# Side-chain swaps in a nanobody designed against a DUF2442 protein

The site on this DUF2442 domain-containing protein from the Telluria group posed a mixed chemical problem. It combined a strand bearing two aspartates, exposed backbone groups, and aromatic and aliphatic side chains on nearby helices and loops. A binder would have to cover the nonpolar surface while replacing the hydrogen bonds that the polar groups otherwise make with water.

Target sequence: MSGKNGFPPSLGVEVVEIDESGLRLDLGTESLWLSYADFPWFAGQPAELVRAVERSAPEHLYWPALDIDLSLASIRDPSAFPLIAAHP

Starting nanobody (VHH): QVQLVESGGGSVQAGGSLRLSCAASGNIYDFIALGWFRQGPGKEREGVASIRLLRDRTYYTDSVKGRFTISQDNAKNTIYLQMNSLKPEDTAMYFCAGRFSIFRPGLDPSGFAYWGRGTQVTVSS

Modelled complex:
Amino acid sequence: MSGKNGFPPSLGVEVVEIDESGLRLDLGTESLWLSYADFPWFAGQPAELVRAVERSAPEHLYWPALDIDLSLASIRDPSAFPLIAAHP
Amino acid sequence: QVQLVESGGGSVQAGGSLRLSCAASGNIYDFIALGWFRQGPGKEREGVASIRLLRDRTYYTDSVKGRFTISQDNAKNTIYLQMNSLKPEDTAMYFCAGRFSIFRPGLDPSGFAYWGRGTQVTVSS
Repeated sequence: MSGKNGFPPSLGVEVVEIDESGLRLDLGTESLWLSYADFPWFAGQPAELVRAVERSAPEHLYWPALDIDLSLASIRDPSAFPLIAAHP
Repeated sequence: QVQLVESGGGSVQAGGSLRLSCAASGNIYDFIALGWFRQGPGKEREGVASIRLLRDRTYYTDSVKGRFTISQDNAKNTIYLQMNSLKPEDTAMYFCAGRFSIFRPGLDPSGFAYWGRGTQVTVSS
């Protein structure tokens, strides 16, 4: 992938915690908590699928096995994006 | 703050074609996906087509498959909807919308957080 500013080499992401209430991401410079209340499609998924996350762009995360795309903005402030945090 | 601005609506006879444009005021890759939605008189808003921008993956409602094509031009921060073989039932206000996550097929309006003002499409028989 390319663009005017490009990607920084080797942007990272790792799932460092999974429990009954959510999961924690480590981005190197930042740690983010994703509750199942705000992101319910992770609840009940096998841990190996949840851990298989990619940083597909500087502000985007992708779970290939789950086919989930998330912006970091939606994770940092889920209340600002209520449609992504709620199921009808 | 990113804004979505639709253009290209108008009146056309059945069987005709129109191309809608949706221009973003910022970087369209701030969104995970952009899509086209429509609302006819007295009807609920429905998804027409959407595109996952980094994956270049497209989705269409069944009634437009083979007639409508969604595409992106990243140099212009714009997506398009090419509408061919238009029918009177395609008459609606057409909206461009954007979302920051995907957890469902790409046509559910409840997943889209940003909305343009819409452009009217009228197809006469």

All structures and binding outcomes here came from computation, and none was measured. Residues are numbered sequentially along each chain, not by an antibody scheme.

In the starting model, the binder's CDR1 lay by target H60, its CDR2 faced target D67 and D69, and its CDR3 ran along target D69 to S71. Each mutant was built on and compared with the template, the best design up to that point. Swaps always refer to binder residues, and their contact partners belong to the target.

(1) Y29L+D30E+F103Q changed CDR1 and CDR3. Y29 had made a backbone hydrogen bond to H60, D30 had grazed H60, and F103 had rested on W41 and H87. The mutant outperformed the starting design in silico and became the template. The CDR1 contacts persisted, while Q103 met W41 and I68 and hydrogen-bonded to the L66 backbone. Binder S110 also gained a backbone bond with A85. The added polar contacts may have helped, though no swap was tested alone.

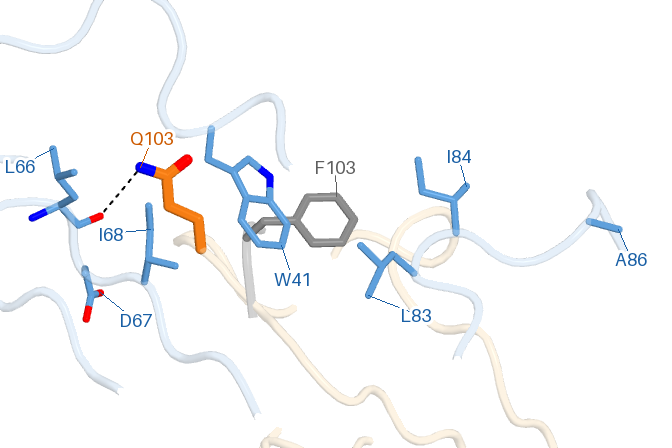
F103Q is shown near target W41, L66 and I68, with the old side chain gray, the new one orange and target residues blue. Here and below, any dashes link polar atoms that lie close in one sampled model; the description keeps to bonds found in a majority of the models.

(2) S101E+I102V+R104N altered CDR3, where S101 had touched W41 and L70, I102 had paired with the D69 backbone, and R104 had brushed D67. The swaps were predicted to diminish binding. V102 kept the pairing, N104 had no lasting contact, and E101 reached W41, L70 and L83. A carboxylate among these nonpolar residues may have been costly to strip of water.

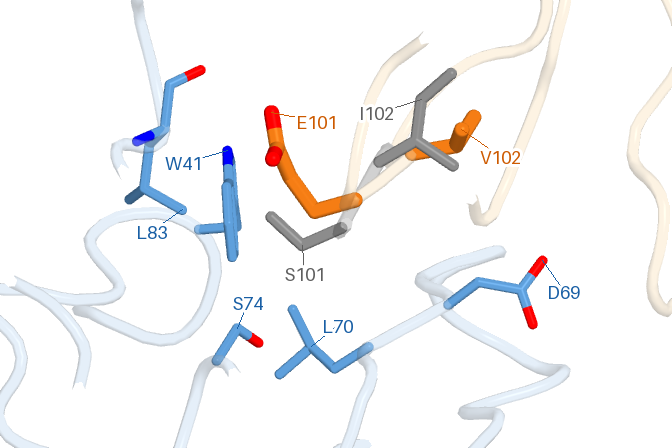
S101E and I102V are shown with target W41, D69, L70 and L83.

(3) In L54I+R55Y+I102A, L54 had leaned on H60 and I102 had paired with D69. R55 had hydrogen-bonded to S56, lain against Y62 and formed a salt bridge with D69. This mutant underperformed badly in silico. No reliable bound arrangement emerged, so contacts could not explain the result, although tyrosine could not have supplied arginine's charge.

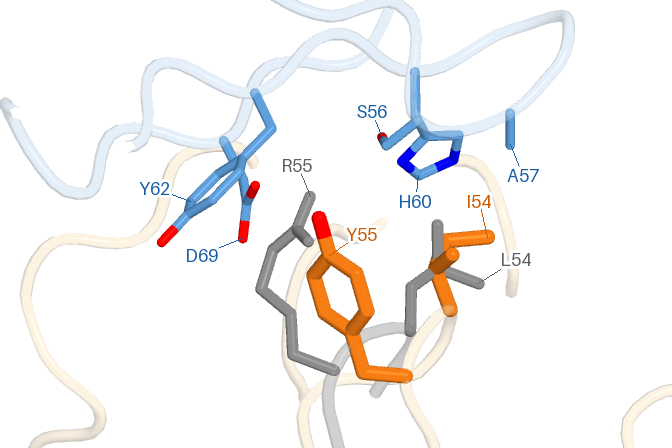
R55Y and L54I are shown with target S56, H60, Y62 and D69.

(4) R55Q+Q103Y+R104G replaced the arginine that had bridged to D69, the glutamine bonded to L66 and the arginine that had skimmed D67. Predicted binding diminished. Y103 contacted W41, L66 and I68, and G104 paired with the D67 backbone, but Q55 made only faint contacts. The lost salt bridge and vanished backbone bonds to H60 and A85 probably outweighed the gains.

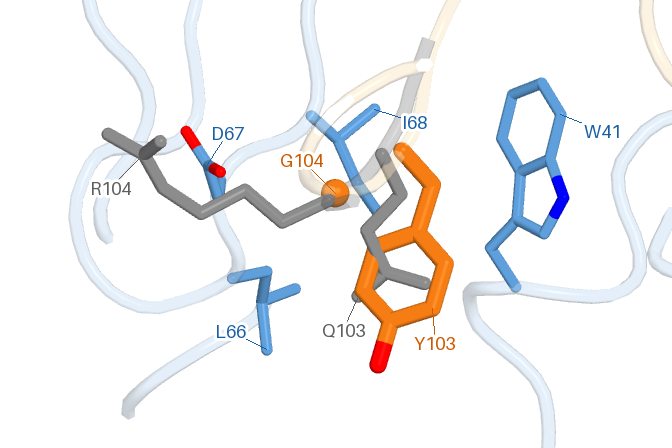
Q103Y and R104G are shown with target W41, L66, D67 and I68.

(5) I32V removed one carbon from a CDR1 side chain that had sat against H60, D69, L70 and S71. This single swap was predicted to boost binding and was carried forward. V32 kept all but the H60 contact, and the backbone of binder F100 gained a hydrogen bond to S74. The smaller side chain may have let the loops settle closer to the target strand.

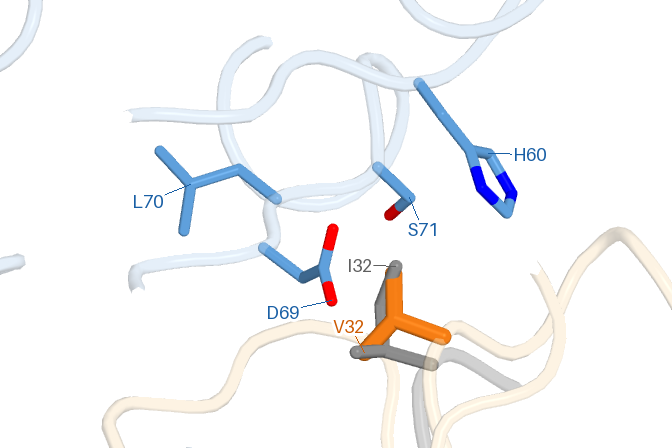
I32V is shown with target H60, D69, L70 and S71.

(6) F100Y added a hydroxyl to a CDR3 ring that had touched S71 and F81, while its backbone bonded to S71 and S74. Predicted binding was essentially unchanged, and the template stayed. Y100 retained the S71 bonds and the F81 contact but lost the S74 bond. The hydroxyl appeared to be tolerated without finding a partner.

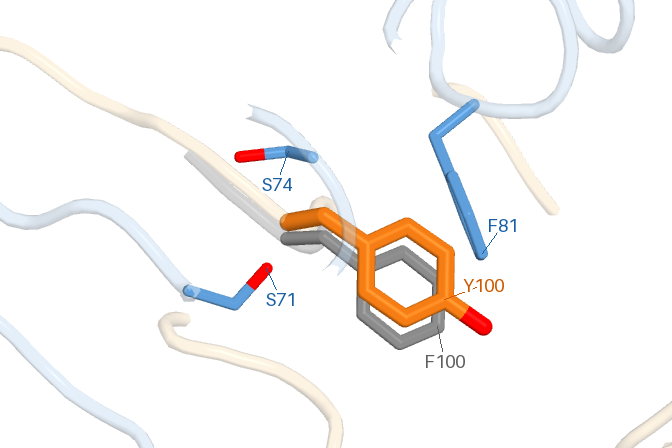
F100Y is shown with target S71, S74 and F81.

(7) Before L54I+I102W+G111D, L54 had contacted S56 and H60, I102 had paired with the D69 backbone, and G111 had been just within reach of L83. The mutant outperformed the template in silico and replaced it. I54 lay against A57 and H60, while W102 and D111 repeated their predecessors' contacts. Binder E30 and F31 gained backbone bonds to S71 and H60, although hydrogen bonds were lost elsewhere. Better seating of CDR1 was a possible cause, attributable to no single swap.

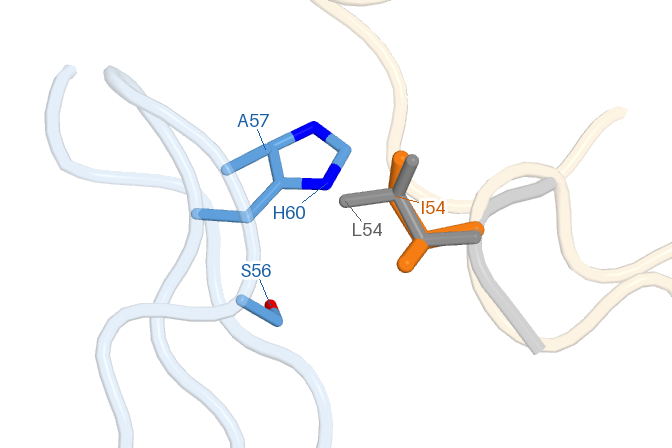
L54I is shown with target S56, A57 and H60.

(8) R55Q+F100V removed an arginine that had engaged Y62 and D69, and a ring that had covered S71, F81 and P82. Computed binding diminished sharply. Q55 offered D69 only a neutral hydrogen bond. V100 kept its backbone pairing with S71 and touched S74 and F81, but not P82. Losing charge and aromatic surface together plausibly accounted for the drop.

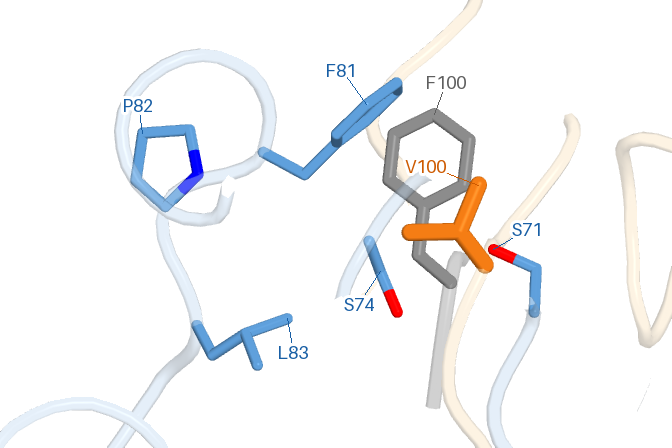
F100V is shown with target S71, S74, F81 and P82.

(9) R52H+I54S+F100I spanned CDR2 and CDR3. R52 had formed salt bridges with D67 and D69, I54 had contacted A57 and H60, and F100 had covered F81 and P82. The mutant underperformed by a wide margin in silico. H52 only hydrogen-bonded to D69, S54 made no steady contact, and I100 touched F81 and L83. Histidine, short and mostly neutral, was probably a poor partner for the aspartate pair.

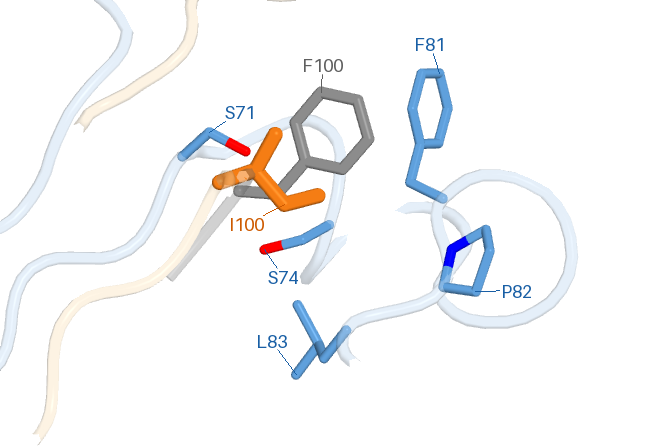
F100I is shown with target S71, F81, P82 and L83.

(10) In E30L+R52Y+F112Y, E30 had bonded to S71 through its backbone, R52 had bridged both aspartates, and F112 had grazed I84 and A85. Binding was predicted to diminish greatly. L30 kept its bond and reached F81, and Y112 remained peripheral. Y52 hydrogen-bonded to D69, but the salt bridges of both binder positions 52 and 55 were gone, which was the likeliest cause.

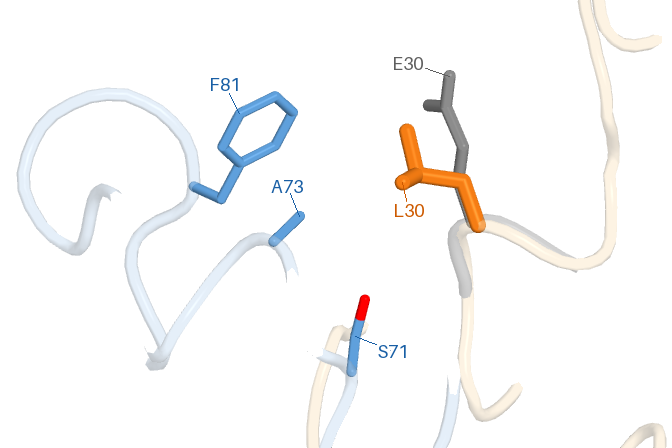
E30L is shown with target S71, A73 and F81.

(11) F100P alone replaced the ring that had rested on S71, F81 and P82. It underperformed in silico. P100 still bonded to S71 and touched F81, but binder S110, A113 and Y114 lost their contacts with A85, P82 and A80. The aromatic ring may therefore have helped hold CDR3 against this target loop, or proline may have constrained the binder's backbone.

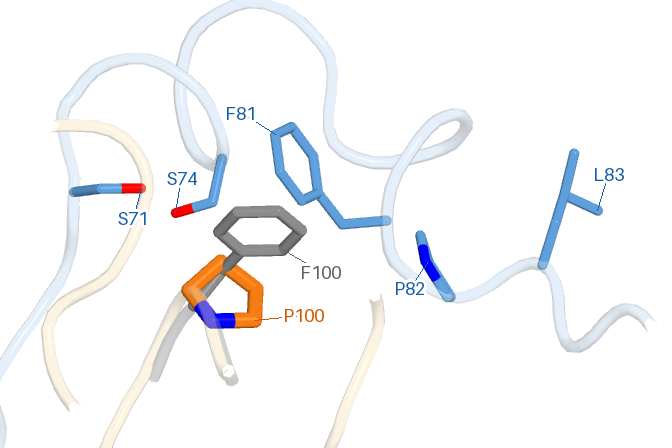
F100P is shown with target S71, F81 and P82.

(12) R52N+F112L exchanged the arginine that had spanned D67 and D69 and the ring at the edge of I84 and A85. Predicted binding diminished steeply. The model gave no dependable placement, leaving no contacts to interpret. Asparagine's lack of charge and reach was a reasonable suspect.

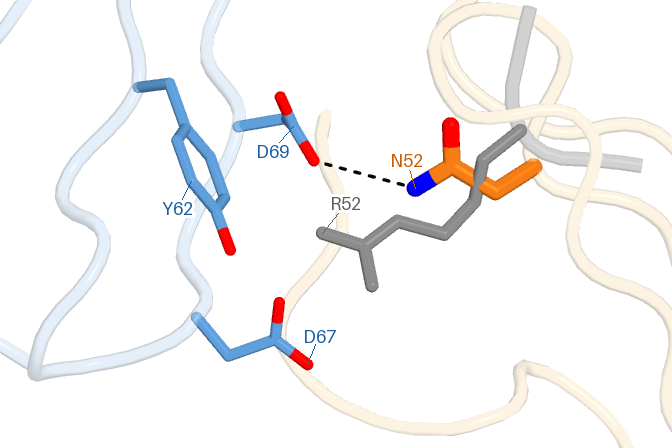
R52N is shown with target Y62, D67 and D69.

(13) For R55Q+Q103Y+F112Y, the old contacts were R55 with Y62 and D69, Q103 with W41 and I68, and F112 lightly with I84 and A85. The mutant underperformed the template in silico. Q55 hydrogen-bonded to D69, Y103 touched only W41, and Y112 brushed I84. The missing salt bridge may have contributed, as may backbone bonds lost at S71 and A85.

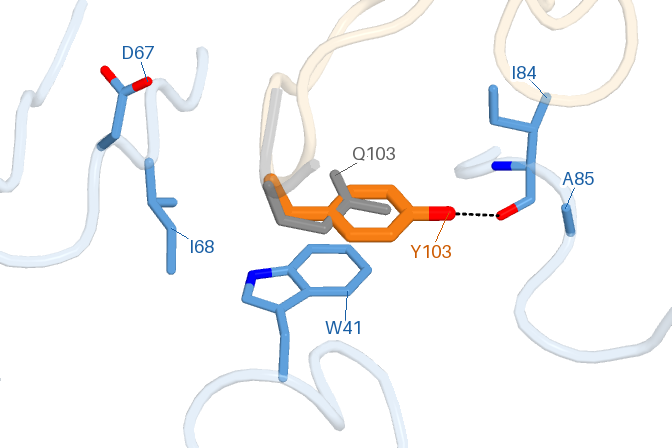
Q103Y is shown with target W41, D67 and I68.

(14) V32F+S110N changed the valine nestled among H60, D69, L70 and S71 and the serine paired with the A85 backbone. The pair was predicted to diminish binding severely. Both new residues kept the old partners, but binder E30 and F31 lost their backbone bonds, and binder I54 left A57. The bulky ring probably wedged CDR1 away, consistent with the earlier preference for valine over isoleucine.

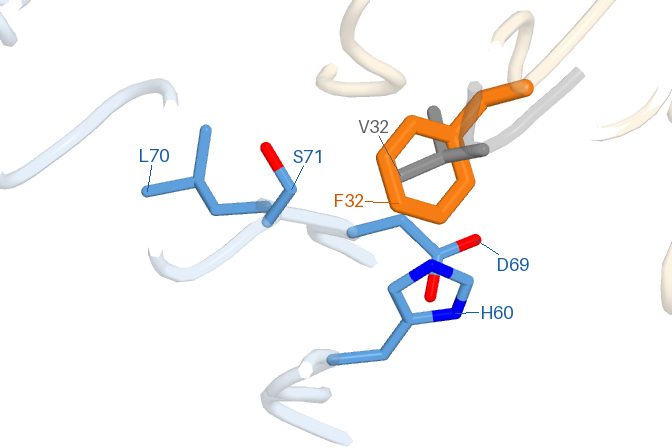
V32F is shown with target H60, D69, L70 and S71.

(15) R55F+S101R replaced the arginine that had met Y62 and D69 and the serine beside W41. In silico, the mutant underperformed heavily. F55 kept Y62 but lost the salt bridge. R101 touched F39, W41, L70, S74 and L83 and bonded to the F81 backbone, while binder F100 lost contact with S71 and P82. A long, charged side chain probably suited this largely nonpolar pocket poorly, despite its many neighbors.

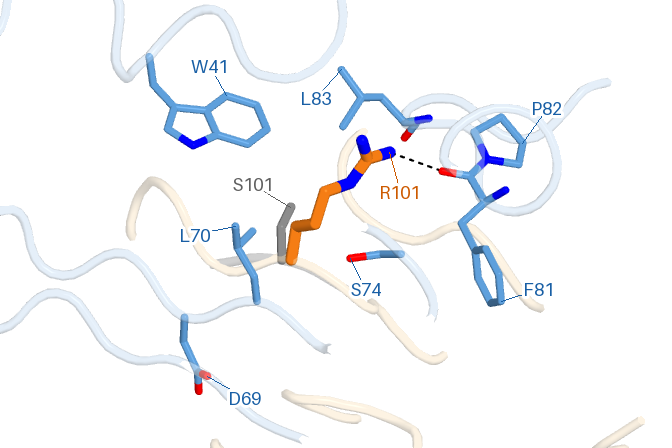
S101R is shown with target W41, L70, S74, F81 and L83.

(16) In F31N+I54L+F112Y, F31 had made a backbone bond to H60, I54 had lain against A57 and H60, and F112 had skirted I84 and A85. A large loss of binding was predicted. N31 only grazed H60, L54 lost A57, and Y112 took over the A85 backbone bond from binder S110. The F31 ring may have supported the shape of CDR1, though the contacts did not establish this.

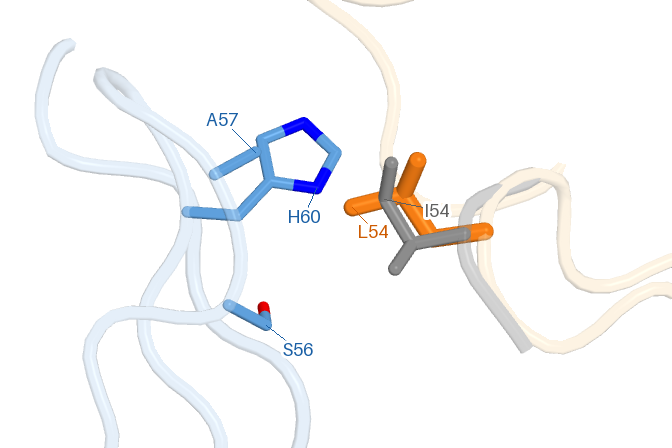
I54L is shown with target S56, A57 and H60.

(17) F100Y+F112M changed the ring over S71, F81 and P82 and the ring loosely adjoining I84 and A85. The combination was predicted to boost binding and became the template. Y100 kept S71 and F81, M112 took over the A85 backbone bond, and binder E30 reached F81, while contacts with P82 and A80 were lost. F100Y had been neutral on an earlier template, which hinted at a role for the flexible methionine. The A85 bond alone was no explanation, since Y112 had also made it in mutant 16.

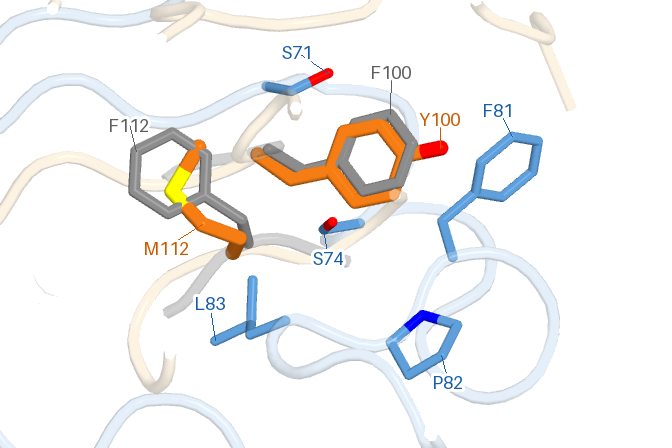
F100Y and F112M are shown with target S71, F81, P82 and L83.

(18) I54P+S101D+Y114F replaced residues that had touched A57 and H60 (I54), W41 (S101) and, faintly, A85 (Y114). Modelled binding diminished. P54 kept only A57, D101 stayed beside W41, and F114 had no persistent contact. Binder R57 gained a salt bridge with D67, but binder N27 lost its bond to E59. As with glutamate, a charge at position 101 may have been unfavorable.

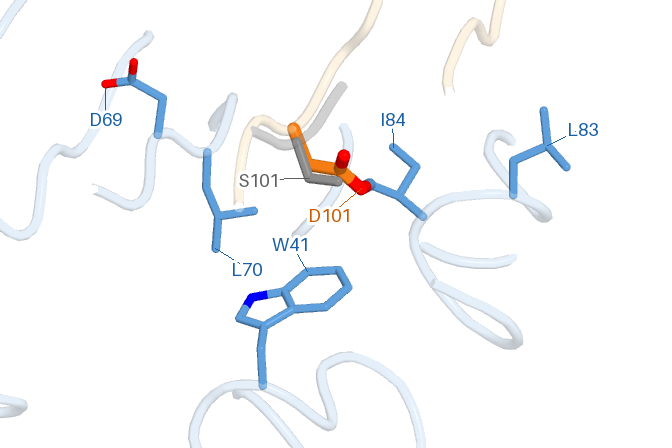
S101D is shown with target W41, L70 and L83.

(19) R52I+Y100T+S101G removed the arginine bridging D67 and D69, the ring on S71 and F81, and the serine against W41. The mutant underperformed markedly in silico. The binder shifted, with I52 scarcely reaching D69, T100 touching F81, and G101 taking over the S71 backbone pairing. CDR1 lost hydrogen bonds to E59, H60 and S71. Removing both a charged and an aromatic anchor probably allowed the slip.

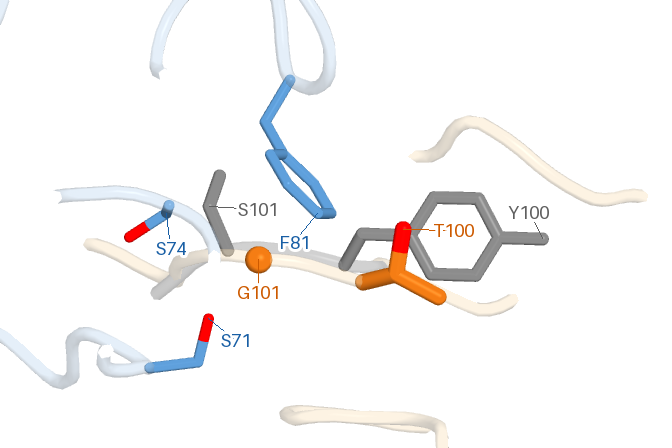
S101G and Y100T are shown with target S71, S74 and F81, with the old binder laid onto the new pose.

The best design overall was mutant 17, which carried Y29L+D30E+I32V+L54I+F100Y+I102W+F103Q+G111D+F112M. It far outperformed the starting design in silico, and its interface was predicted with confidence.

Final sequence: QVQLVESGGGSVQAGGSLRLSCAASGNILEFVALGWFRQGPGKEREGVASIRLIRDRTYYTDSVKGRFTISQDNAKNTIYLQMNSLKPEDTAMYFCAGRYSWQRPGLDPSDMAYWGRGTQVTVSS

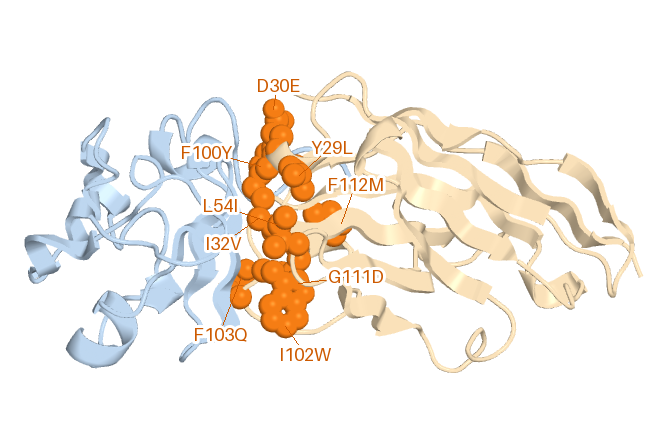
The whole final complex is shown with the target pale blue, the binder pale orange and side chains that differ from the start as orange spheres.

The predictions favored arginine at binder position 52, facing target D67 and D69. Every mutant that replaced it fared far worse, though always alongside other swaps. They also favored keeping R55, which lay against Y62 in the final model, without its earlier salt bridge. Backbone hydrogen bonds carried much of the remaining interface, joining CDR1 to target H60 and S71, and binder positions 100, 102 and 112 to S71, D69 and A85.

Around those bonds, the predictions favored a small valine at binder position 32 and an aromatic ring at 100 against target F81. With less direct support, they favored keeping F31, an isoleucine at 54 by A57 and H60, a small neutral serine at 101 and glutamine at 103 by W41, and methionine at 112. They argued against uncharged replacements for R52 or R55, bulk at 32, charge at 101, and proline or small branched side chains at 100.